# Edits to a minibinder against a gamma-glutamylcyclotransferase family protein

The target is a gamma-glutamylcyclotransferase family protein from Gammaproteobacteria.

Target sequence: MNKVFVFGTLKEGFPNFPTNKGKRFRRDFKTVAAFSLYLVGERYSPWIIPDAQRGKKILGQVFTVNDQVLHDMDRLERITQPDGYRRITTDVVCCESGEYFAAFLYTKLPEQLVDSSIRRKLCNEYTLEHSTLYRGR

Starting binder sequence: GKKLIASLLVETVPEDYDENGNPRQREFEILLKYDGVVYRVVFSAKDGKLTETISPLEGPDPNAPVPPETMKQLKKVAKKAKKAVKKILAQ

Here is the predicted structure of the unmutated complex.
Amino acid sequence: MNKVFVFGTLKEGFPNFPTNKGKRFRRDFKTVAAFSLYLVGERYSPWIIPDAQRGKKILGQVFTVNDQVLHDMDRLERITQPDGYRRITTDVVCCESGEYFAAFLYTKLPEQLVDSSIRRKLCNEYTLEHSTLYRGR
Amino acid sequence: GKKLIASLLVETVPEDYDENGNPRQREFEILLKYDGVVYRVVFSAKDGKLTETISPLEGPDPNAPVPPETMKQLKKVAKKAKKAVKKILAQ
């Protein structure tokens, strides 16, 4: 089983959770490495970017997925396309236990960000208040 | 060619507030793409002082020197963004 860290609309309680085919693993997690969060485009989509210099440890959730679900997520995130996400592996830490796990994370690249319509830069969490800005299809 | 592309200027959400609910520090960011590299310009306003930093965004060593000609081009656009920041802070 694969672990996927989600920080945005796929989180339990958030707009795209109904499409998330994973099983939630424990409660809350944060990234060990630093990332920056942005709301981008007309849909106010949450993007995460690796950012060791000025990023934050990002609050999110971890889901366990089998290989078929991971493959489907890769297709939905368009990881083979120039305009899609990149799947990376990163360490995450359980907020309650302090235990570390490797998890997949779908990121955007800095050049995608600069070419986009940045609406907001967030601190360390995509919240329910932010999700009220999200415009689903 | 060596085209400079700039993002919109955005304010980072403050984390530290005084007893009256005012932020102790305000930060603003603009991203610049030049010659295949993305740079971050950060304007930080604290204690009546405005500081500016320009660095590559994730990739090359953040302490690596920016080529002088590149820095010259980045500063031209950063100057315009700085004026916008000052206008916002004066409100």

All structures here are computed, so every effect on binding is a prediction rather than a measurement.

1. L31H is predicted to weaken binding greatly. In the starting design, which serves as the first parent, L31 sits in the binder's first strand and rests against target helix residues L113 and V114. With histidine, the model finds no reliable placement for the binder, probably because a polar ring suits this hydrophobic patch poorly. Leucine stays.

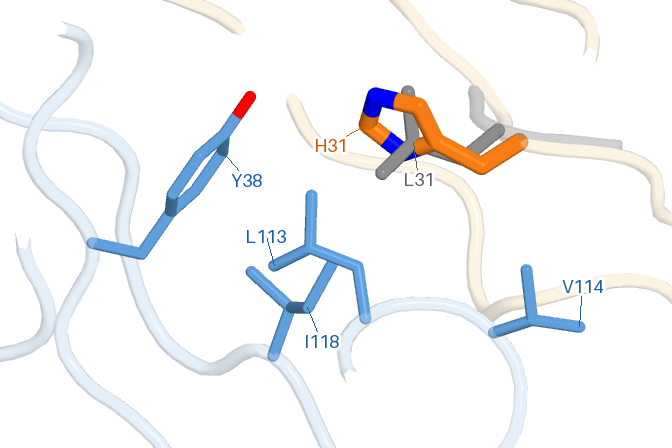
L31H with target Y38, L113, V114 and I118, showing the old side chain in gray, the new in orange and target residues in blue. These views use one predicted model apiece and draw its polar contacts as dashes; the text goes by what most predictions agree on, which may be fewer bonds.

2. E15W leaves predicted binding about the same. This binder loop glutamate forms a salt bridge with target K56 and touches target C123. Tryptophan keeps only the C123 contact, while binder N63 gains a hydrogen bond to target Q53. The salt bridge may be dispensable, or its loss offset. The edit is dropped.

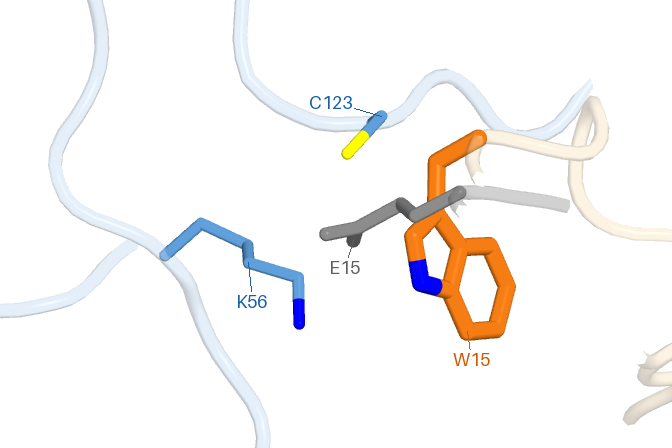
E15W beside target K56 and C123.

3. V38L makes little difference to predicted binding. In the binder's second strand, valine lies against target P110 and E111, and leucine also reaches target V114. However, binder K33 loses its own contact with that valine, and binder R40 loses a hydrogen bond to target Y38. The changes may cancel out, and the parent stands.

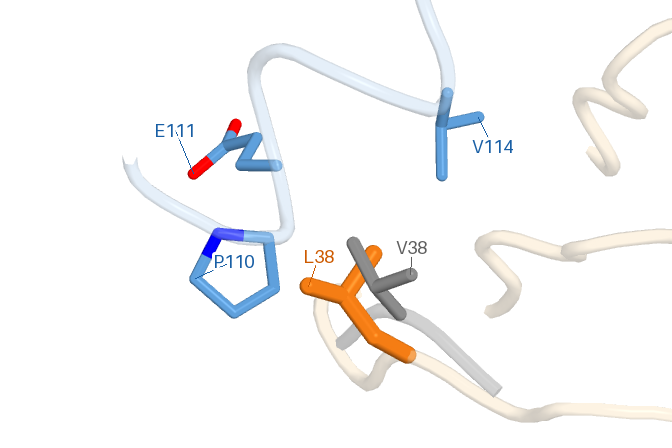
V38L with target P110, E111 and V114.

4. The E29V mutant is far less likely to bind, by the model. From the binder's first strand, E29 packs against target Y38 and K121, hydrogen-bonding to the tyrosine and forming a salt bridge with the lysine. Valine can make neither polar interaction, and no convincing bound arrangement emerges. Glutamate is retained.

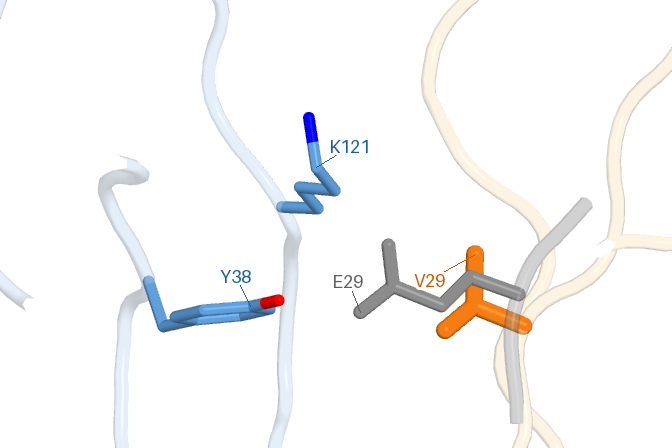
E29V near target Y38 and K121.

5. E29I is predicted to weaken binding sharply. Isoleucine offers more hydrocarbon than valine, yet the binder's placement is again uncertain. Extra hydrophobic bulk apparently cannot replace the carboxylate's bonds to target Y38 and K121. The parent is unchanged.

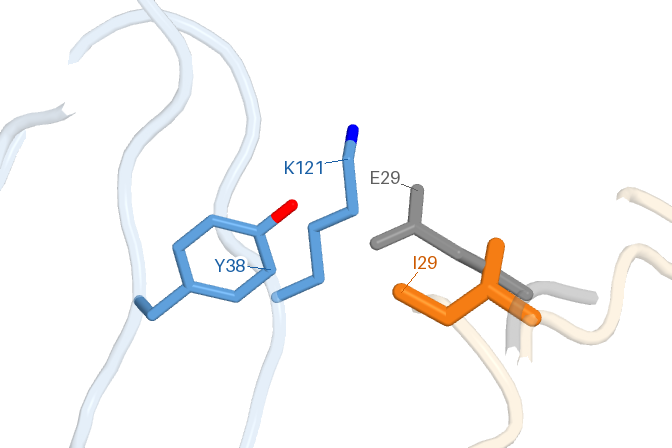
E29I near target Y38 and K121.

6. L8N is predicted to strengthen binding greatly. The leucine in this binder loop only grazes target I118, whereas asparagine packs against it and hydrogen-bonds to its backbone. A small amide probably helps by giving an exposed backbone group a partner. This mutant becomes the parent.

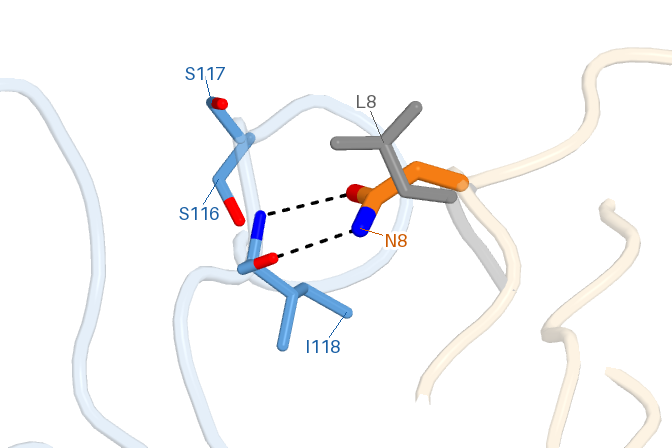
L8N alongside target S116, S117 and I118.

7. With V38I+P62V, predicted binding is essentially unchanged. Isoleucine at binder position 38 covers target P110 and E111, as valine does. In a binder loop, the P62 backbone hydrogen-bonds to target Q53, while V62 makes no lasting contact. That bond may matter little, though neither edit is tested alone. Neither is kept.

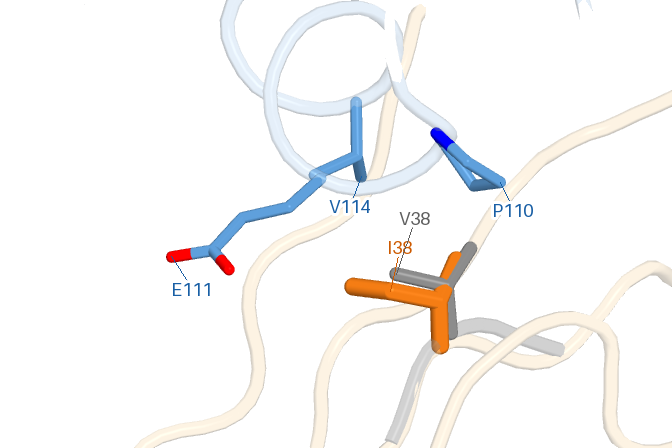
V38I with target P110, E111 and V114.

8. V42F makes the design more likely to bind, by the model. Both side chains reach from the binder's second strand to target R54, so no new partner explains the gain. A broad aromatic ring may cover the arginine better or interact favorably with its positive charge. F42 joins N8 in the parent.

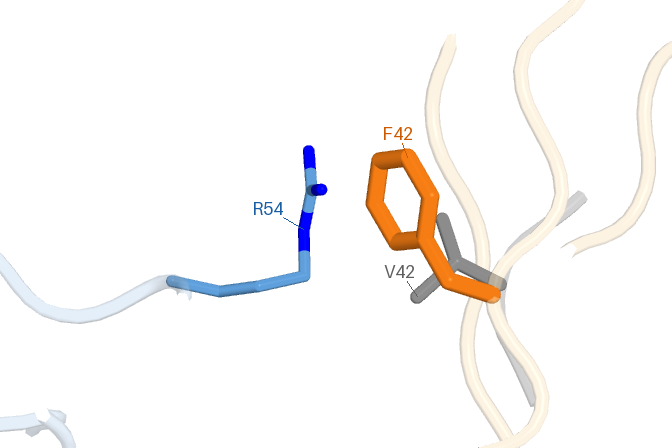
V42F next to target R54.

9. E29G is predicted to weaken binding. Glycine gives up the contacts with target Y38 and K121. Binder V10 also loses touch with target R120, and binder R40 loses its hydrogen bond to target Y38, although it escapes the like charge of target K121. As with valine and isoleucine, the missing carboxylate is the likely cause. E29 stays.

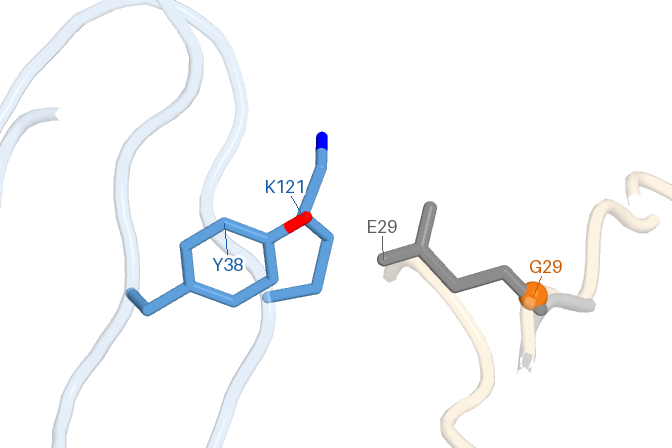
E29G near target Y38 and K121.

10. By the model, the N8K mutant is less likely to bind than the parent. Lysine loses the packing and backbone hydrogen bond at target I118, and binder V10 loses contact with target R120 and K121. Polarity alone seems insufficient here, and asparagine's length and geometry probably matter. N8 is retained.

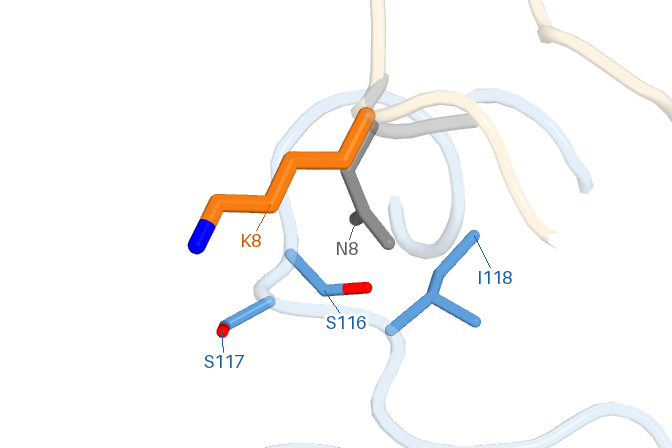
N8K alongside target S116, S117 and I118.

11. P62I has no clear effect on predicted binding. In this parent, the loop proline only brushes target Q53, and isoleucine finds no stable partner. Binder V10 also loses its contact with target R120. Position 62 appears peripheral, and the edit is set aside.

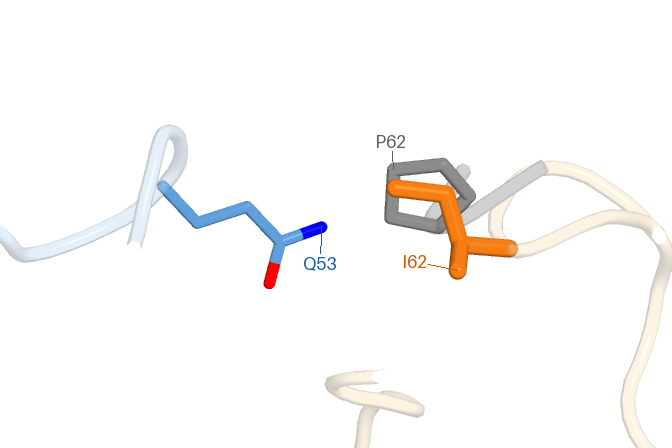
P62I near target Q53.

12. L57F is predicted to strengthen binding. Leucine in this binder loop touches target P110, while phenylalanine also reaches target I49 and D51. The backbones of binder P56, G59 and D61 gain hydrogen bonds to target Q53, though binder R40 loses its bond to target Y38. The larger ring plausibly fills more surface and settles the surrounding loop. F57 is carried forward.

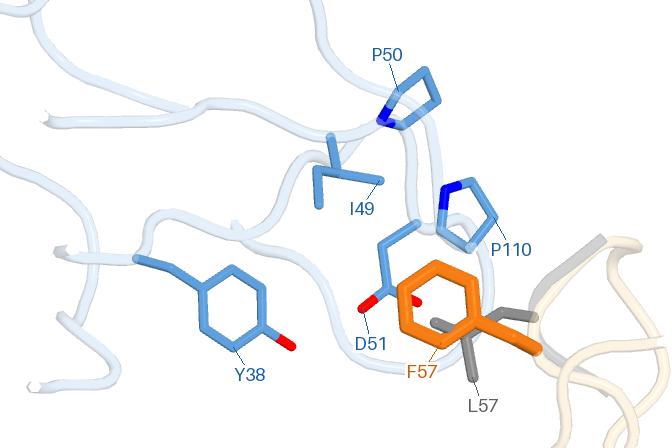
L57F among target Y38, I49, P50, D51 and P110.

13. V13E+L32A yields a mutant that is more likely to bind, by the model. Binder loop position 13 keeps its backbone-to-backbone hydrogen bond with target K121. Glutamate adds a salt bridge to target R120, packing against target L122 and H130, and a hydrogen bond to that histidine. Binder T12 also gains a hydrogen bond to target K121. In the first strand, position 32 hardly meets target V114 with either side chain. The contacts point toward E13, but the edits are not tested separately. Both enter the parent.

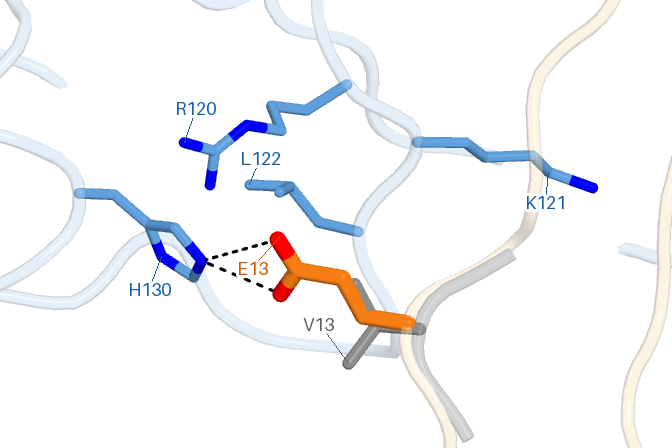
V13E with target R120, K121, L122 and H130.

14. V10W+T53D is predicted to weaken binding. In the binder loop, tryptophan keeps contact with target I118 and K121 but trades target R120 for Y38. In the third strand, aspartate turns a marginal contact with target R54 into a salt bridge. Binder I5 and V38 gain contact with target V114, but binder E29 loses its hold on target Y38, and binder T12 its hydrogen bond to target K121. The bulky indole may crowd out E29, although neither edit can be blamed alone. Both are dropped.

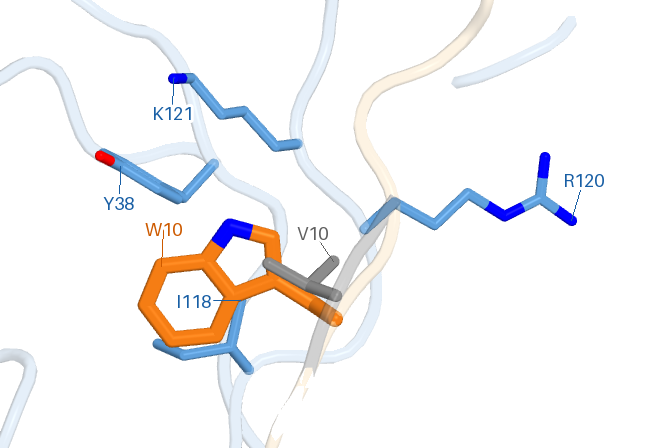
V10W among target Y38, I118, R120 and K121.

15. The model rates E13H+E58N as less likely to bind. Histidine hydrogen-bonds to the target K121 backbone and touches target L122 and C123, but loses the links to target R120 and H130. Neighboring binder residues V10, T12 and E15 also shed contacts. In another binder loop, E58 rests on target P110 near the like charge of target E111, whereas N58 hydrogen-bonds to the backbone of target P50 and A52. Losses around position 13 may outweigh that exchange, but the pair leaves this unresolved. The parent stands.

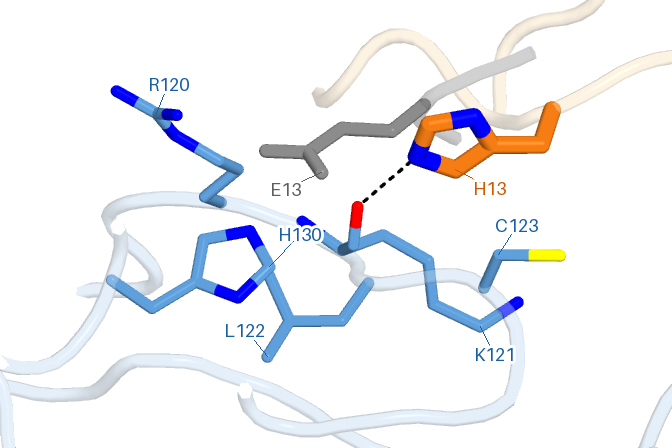
E13H with target R120, K121, L122, C123 and H130.

16. Predicted binding holds roughly steady with D61I. This binder loop position exchanges a backbone hydrogen bond to target Q53 for packing against target A52 and Q53. Binder S55 loses a hydrogen bond to that glutamine while binder N63 gains one, and binder R40 regains its bond to target Y38. The trade seems even, and D61 stays.

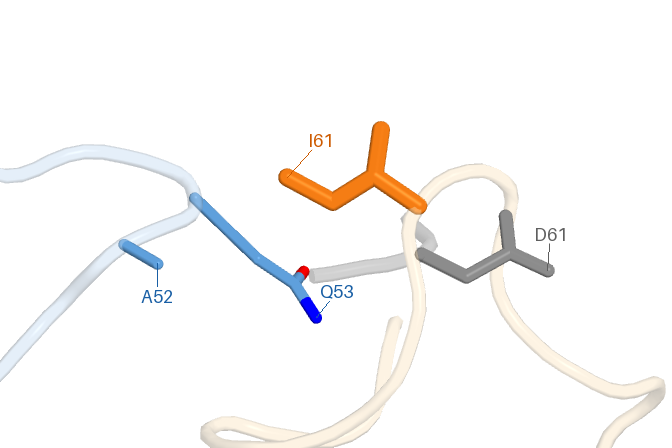
D61I beside target A52 and Q53.

17. The K33L mutant is about as likely to bind as the parent, by the model. Lysine in the binder's first strand lies against target V114, whereas leucine only skims target E111 and V114. Binder I5 and V38 pick up contact with that valine, perhaps compensating, and binder G59 loses its backbone bond to target Q53. The edit is not kept.

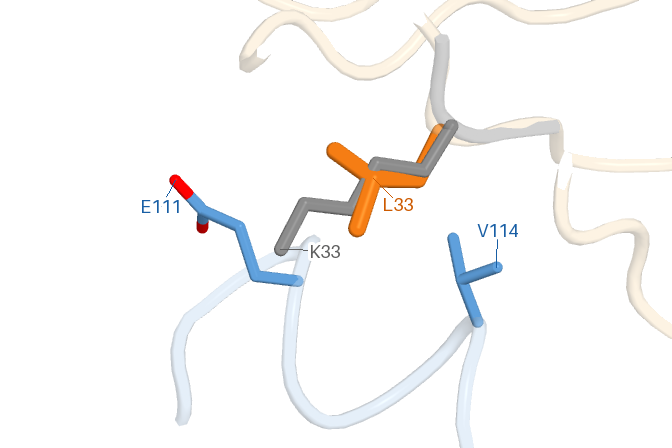
K33L near target E111 and V114.

The best design in the series is mutant 13, which carries L8N+V13E+L32A+V42F+L57F and is far more likely to bind than the starting design, by the model. Its interface is predicted with confidence.

Final binder sequence: GKKLIASNLVETEPEDYDENGNPRQREFEILAKYDGVVYRVFFSAKDGKLTETISPFEGPDPNAPVPPETMKQLKKVAKKAKKAVKKILAQ

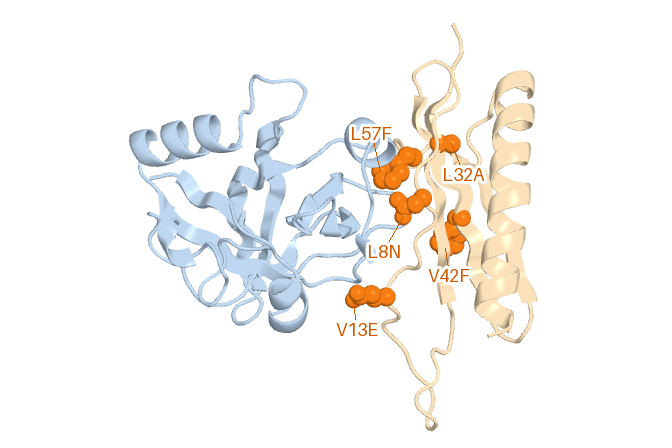
The whole final complex, with the target in pale blue, the binder in pale orange and side chains that differ from the start as orange spheres.

Against this target, the predictions favor a first strand with glutamate at position 29, for target Y38 and K121, and leucine at 31, for target L113 and V114. In the preceding binder loop, they favor asparagine at 8 to meet the target I118 backbone. Glutamate at 13, facing target R120 and H130, and a compact valine at 10 also look preferable, though that evidence comes from paired edits. Aromatic rings are favored at binder position 42, against target R54, and at 57, across target I49, D51 and P110.

The predictions argue against removing the carboxylate at binder position 29, putting histidine at 31 or placing leucine or lysine at 8. The substitutions tried at binder positions 15, 33, 38, 61 and 62 change little. A new contact is best judged together with what its neighbors lose, since an added salt bridge or extra packing does not always strengthen predicted binding.